Interviewer: This site mixes exposed hydrophobic side chains, charged loops and backbone groups open to hydrogen bonding, so a binder has to cover greasy surface without stranding polar atoms. The target is an immunity MXAN-0049 protein domain-containing protein from Cystobacterineae.

Its sequence is: MRFFLLDVLGNVNDRSRCVIHDFVKGIEMSAWKVGAGKRVGAEYPQDAKIYMSKESPGIKLADQLSTVRNMLIVSSKFRALIEKHATNDIEYLPFTLYDHRKRVYSQDYSIINPIGTFDCLDFKASSIVWEDEAKQSGRIVSLQKRVLDRKKLENAPQLFRIDQAPDSYVVRLELAKEISALKLSNVFWSELDINDKARLP

The starting minibinder, 87 residues long, is: GIRLIIKITNNGVELKVGNKVLNVPVPHDFVNRYLLFDGDDDDVDEDDDEEEIIKVFIKLIKKKLKDKDVPKEIKKILKKVLKSLEK

How are its mutations judged?

Designer: Every structure and effect on binding here is computed by a predictive model, not measured. Each design mutates the best design so far and is compared with it, and only improvements carry forward.

Interviewer: What happens with R3D/H28D?

Designer: By the model, it is far less likely to bind. In the starting binder, R3 packs against target V12 and hydrogen-bonds to its backbone, while the backbone of H28 bonds to target R139. Aspartate might seem a better neighbor for target R15, but the variant has no reliable placement, so contacts cannot explain the drop.

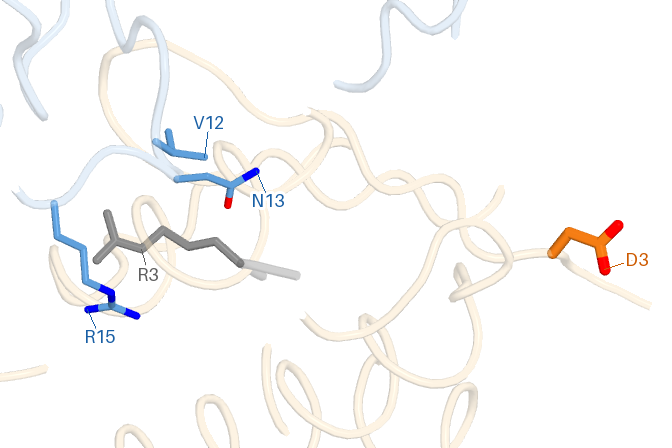
R3D overlaid on the earlier pose, with the old side chain gray, the new one orange and target V12, N13 and R15 blue. Here and below, any dashes link polar atoms that lie close in one sampled model; some don't hold up in repeat predictions, and the text doesn't count them.

Interviewer: And N11I/Y34V?

Designer: The predicted chance of binding is about the same, so the start stays. In its loop, binder I11 trades hydrogen bonds to target I140 and Q164 for a backbone bond to target S142. On the binder's fourth strand, V34 loses target V8 and N70 but keeps L9 and V68, including a backbone pairing with V68 that needs no ring.

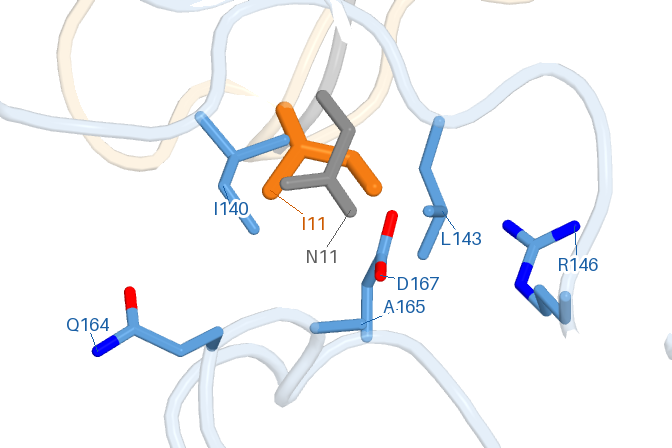
N11I with target I140, L143, Q164 and A165.

Interviewer: What about I5V/R33Q?

Designer: The model finds it more likely to bind, and both mutations carry forward. On the binder's first strand, the smaller V5 gives up target V12 but still covers target L9. On the fourth, neutral Q33 only grazes the target and removes a positive charge beside target R69. Relieved repulsion is plausible, though neither mutation is isolated.

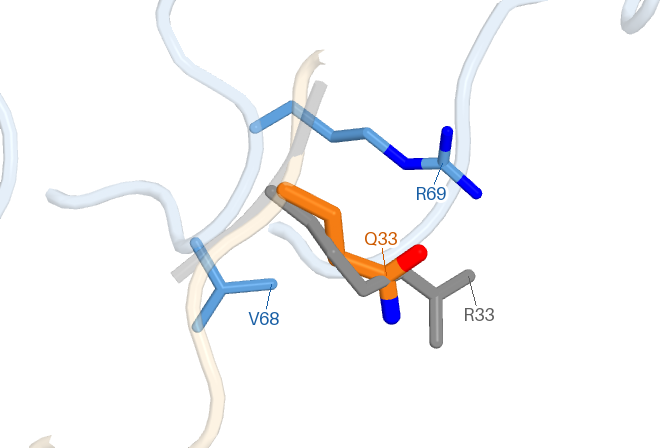
R33Q beside target V68 and R69.

Interviewer: How does H28F/N32Q fare?

Designer: Binding becomes much less likely in the prediction. Binder F28 keeps the backbone bond to target R139. In the same loop, N32 rests against target N70 and bonds to its backbone, whereas the longer glutamine only brushes that area. The looser fit may contribute.

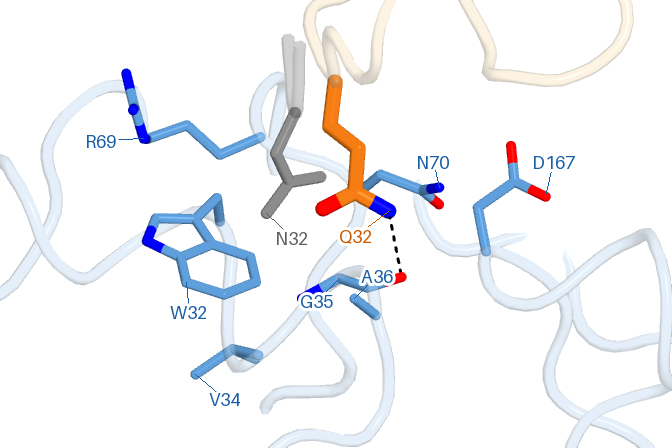
N32Q near target W32, R69 and N70.

Interviewer: What does P27K/D40E do?

Designer: It raises the modelled likelihood of binding and becomes the best design so far. Binder P27 lies against target V141, while the lysine reaches from that loop to form a salt bridge with target E131. Binder G12 also gains a backbone pairing with target V141. Position 40 makes no lasting contact either way, so the lysine is the likelier contributor.

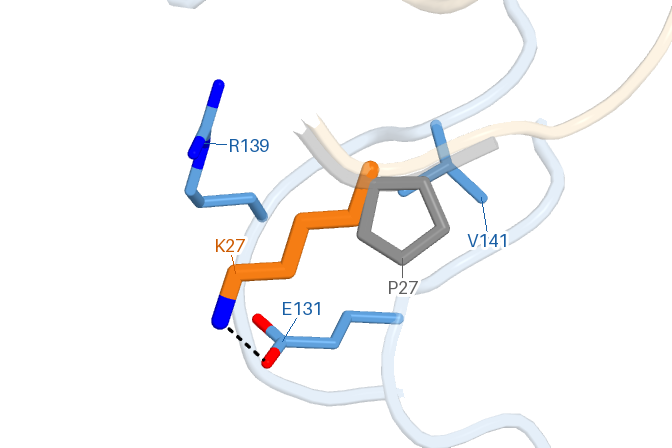
P27K with target E131, R139 and V141.

Interviewer: And P25I/D38P?

Designer: That design is far less likely to bind, by the model. Binder P25 nestles against target V129, V141 and S142, of which isoleucine keeps only V141. In another loop, proline removes the salt bridge from binder D38 to target R15. The binder also shifts, and either loss could matter.

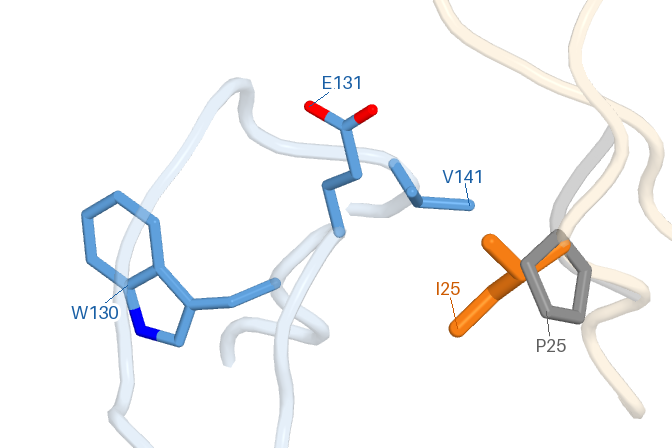
P25I near target W130, E131 and V141, with the old binder overlaid on the new pose.

Interviewer: What comes of I2S/R3K?

Designer: The predicted likelihood of binding falls sharply. Binder I2 hardly meets the target, whereas R3 by now engages target V12, N13 and R15. Lysine keeps the charge but lacks arginine's flat, hydrogen-bonding head. That could matter, but the variant's placement is too uncertain to tell.

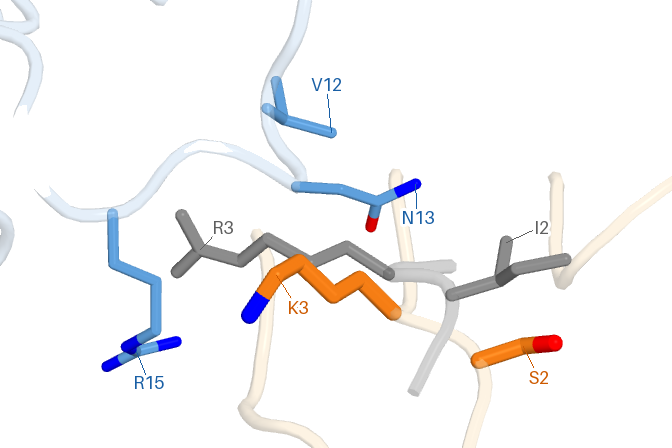
I2S/R3K with target V12, N13 and R15.

Interviewer: How about G1Y/V5M?

Designer: The model makes it much less likely to bind. Binder G1 skims target N13 and R15, and V5 sits against target L9, but neither replacement holds a steady contact. Binder G12 also loses its pairing with target V141. Larger side chains may fit this end poorly.

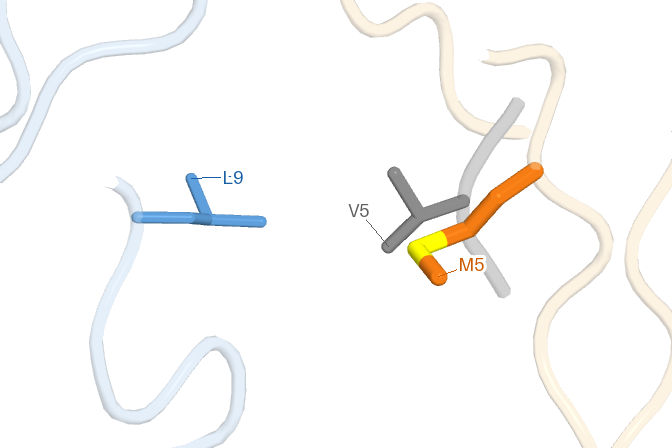
V5M beside target L9.

Interviewer: And N11L/N32Q?

Designer: It is far less likely to bind, according to the model. Binder N11 hydrogen-bonds to the backbones of target I140 and Q164; leucine packs there, but its side chain cannot make those bonds. Binder Q32 moves from target N70 to G35. Since N11I appears in a neutral design and N32Q in another poor one, leucine cannot take all the blame.

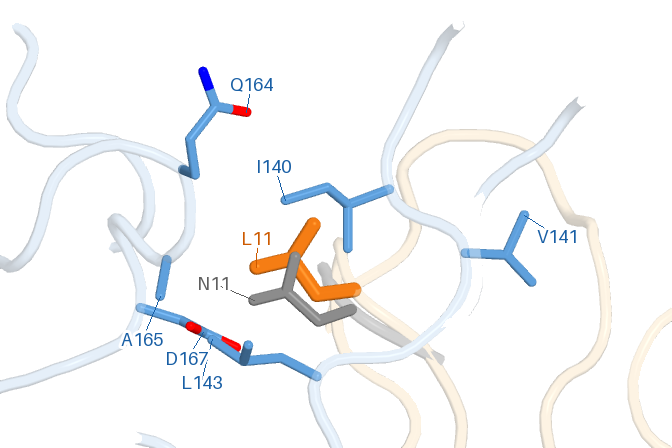
N11L with target I140, Q164 and A165.

Interviewer: What happens with N11Y/E14W?

Designer: Its computed chance of binding drops steeply, with no dependable bound arrangement. The mutations remove the binder's hydrogen-bonding N11 amide and the second-strand acid that forms a salt bridge with target R146. Bulky rings may be poor substitutes for those polar groups.

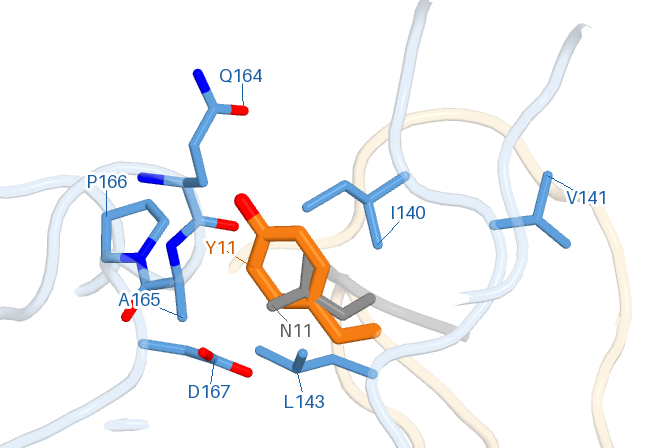
N11Y with target I140, L143 and Q164.

Interviewer: And with N10D/P25S?

Designer: Binding is less likely, by the model. Binder D10 keeps a backbone bond to target D167 and adds one to R139, but puts its negative charge beside that target aspartate. Binder S25 loses proline's packing against target V129 and S142. Both repulsion and thinner packing could contribute.

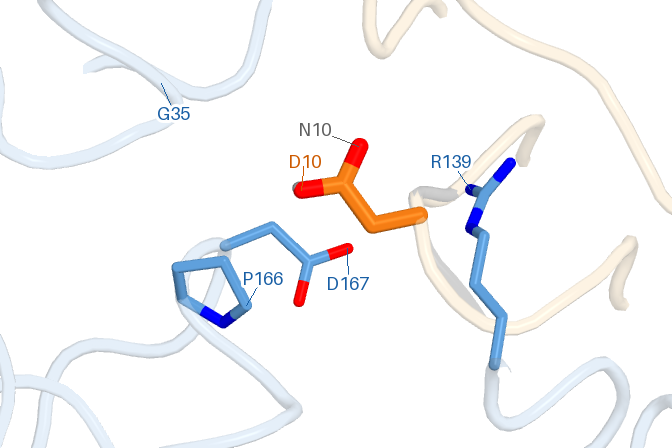
N10D near target R139, P166 and D167.

Interviewer: What about H28N/E40A?

Designer: This one is predicted to be more likely to bind, making it the best design so far. Binder N28 keeps the backbone bond to target R139, and position 40 still has no steady contact. Binder N11 switches its backbone partner from target S142 to L143, but the contacts do not really explain the gain.

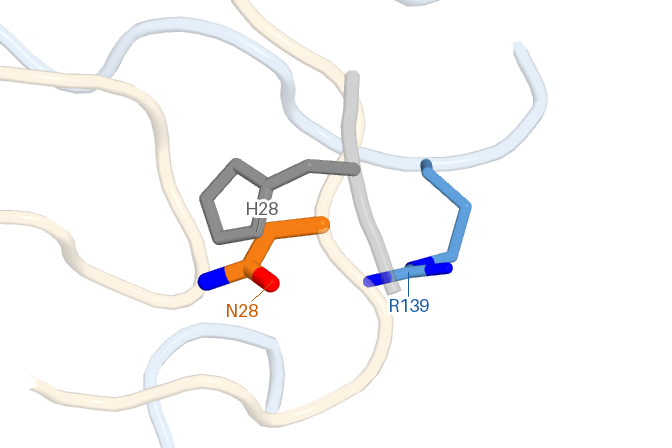
H28N beside target R139.

Interviewer: How does V5I/Q33E turn out?

Designer: It comes out far less likely to bind, and the model cannot place it with confidence. The start already accommodates isoleucine against target L9, so suspicion falls on the glutamate. Binder Q33 only grazes target V68 and R69, and a nearby arginine evidently does not guarantee that an acid helps.

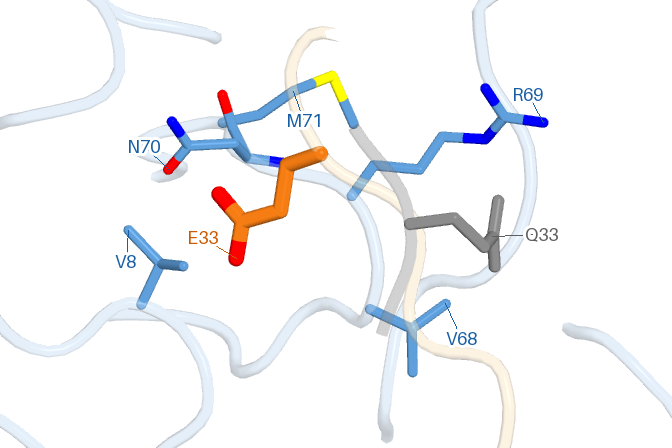
Q33E overlaid on the earlier pose, near target V68, R69 and N70.

Interviewer: And D69K/S84K?

Designer: The modelled likelihood of binding is essentially unchanged, so neither is kept. These binder positions, in a loop and the second helix, have no stable target contact before or after, which fits the result.

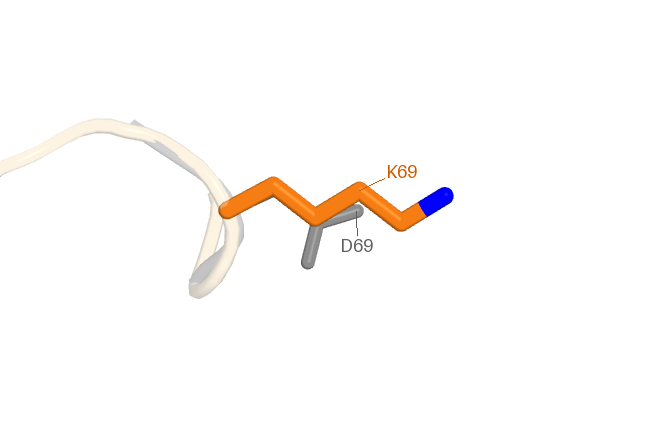
D69K, with no target residue close enough to draw.

Interviewer: What does F30M/L36I do?

Designer: It is about as likely to bind, by the model, and is not carried forward. Binder M30 keeps target A36 but loses P166, while I36 on the binder's fourth strand keeps target V68 but loses L9. Both remain hydrophobic, which may be enough here.

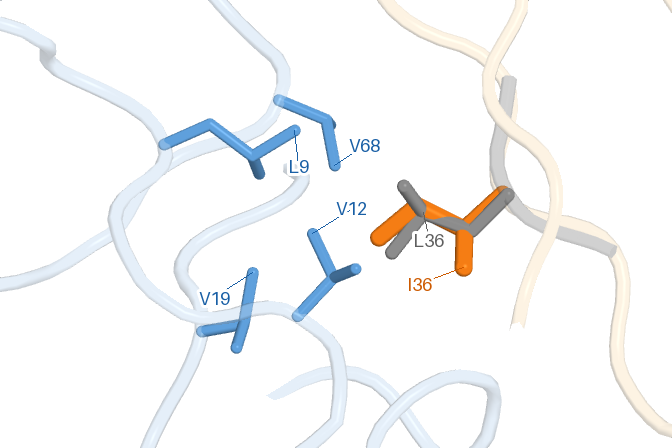
L36I with target L9, V12 and V68.

Interviewer: How about R3A/N28E?

Designer: The prediction makes binding much less likely and offers no trustworthy pose. Alanine cannot reproduce binder R3's reach across target V12 and R15. Binder position 28 bonds to target R139 through its backbone, yet an acid there may also hurt, and the effects cannot be separated.

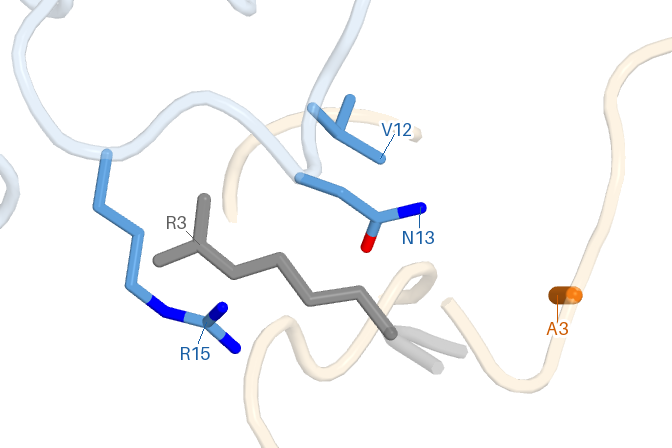
R3A overlaid on the earlier pose, with target V12, N13 and R15.

Interviewer: And V5E/N11R?

Designer: By the model, it is far less likely to bind. No convincing complex emerges, so I can only infer that a charge suits target L9 badly, and that arginine is too long to replace binder N11 between target I140 and Q164.

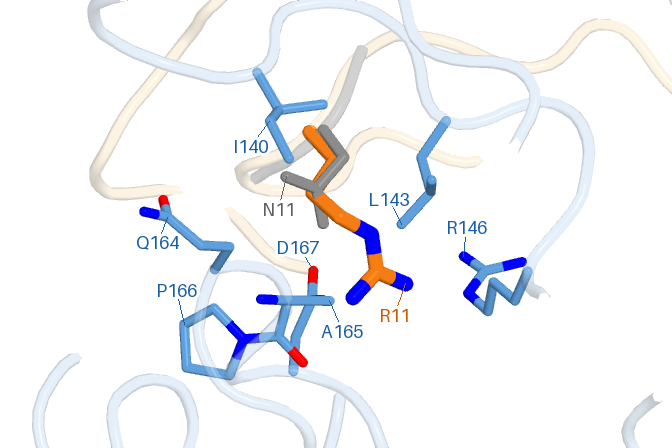
N11R overlaid on the earlier pose, with target I140, R146 and Q164.

Interviewer: What comes of N32K/Y34F?

Designer: The computed chance of binding is much lower, and the placement is uncertain. Binder N32 now touches target N70 and hydrogen-bonds to target D167, while binder Y34 covers target V8, L9 and V68. Phenylalanine removes only a hydroxyl, and valine there appears in a neutral design, so the long lysine is the stronger suspect.

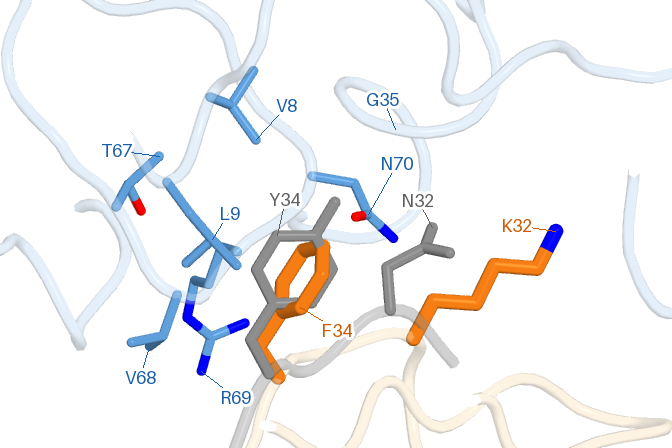
N32K/Y34F with target V8, L9, V68 and N70.

Interviewer: Which design is best overall?

Designer: The one carrying I5V/P27K/H28N/R33Q/D40A relative to the start. The model finds it far more likely to bind than the start and is confident in its interface.

Its sequence is: GIRLVIKITNNGVELKVGNKVLNVPVKNDFVNQYLLFDGADDDVDEDDDEEEIIKVFIKLIKKKLKDKDVPKEIKKILKKVLKSLEK

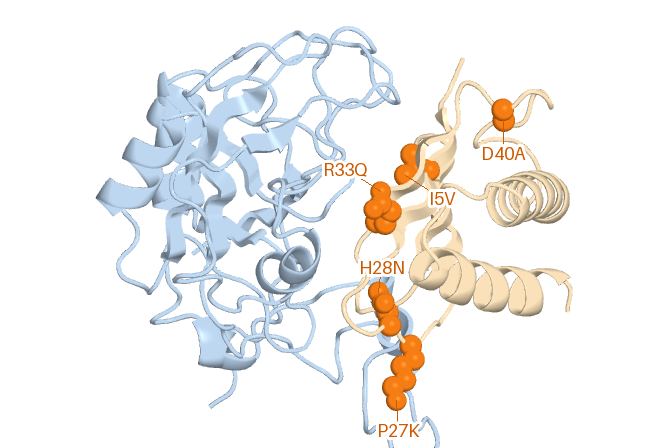
The final complex, with the target pale blue, the binder pale orange and side chains that differ from the start as orange spheres.

Interviewer: So what does this target want from a binder?

Designer: The predictions favor hydrophobic cover for target V8, L9 and V68 from binder positions 5, 34 and 36, with a compact side chain at 5. Beside that patch, they favor keeping binder R3 against target V12, and binder D38 paired with target R15.

Along the target strand containing V141 and L143, they favor backbone pairing from binder N11, G12 and V26, with proline packing at binder position 25. Around it, binder K27, D29 and E14 suit the opposite charges of target E131, R139 and R146. Neutral amides are preferred at binder positions 28, 32 and 33.

The predictions disfavor designs that replace binder R3 or P25, lengthen N32, put tyrosine or arginine at 11, or add acids at 5, 10, 28 or 33. Because the mutations come in pairs, each single-position preference remains an inference.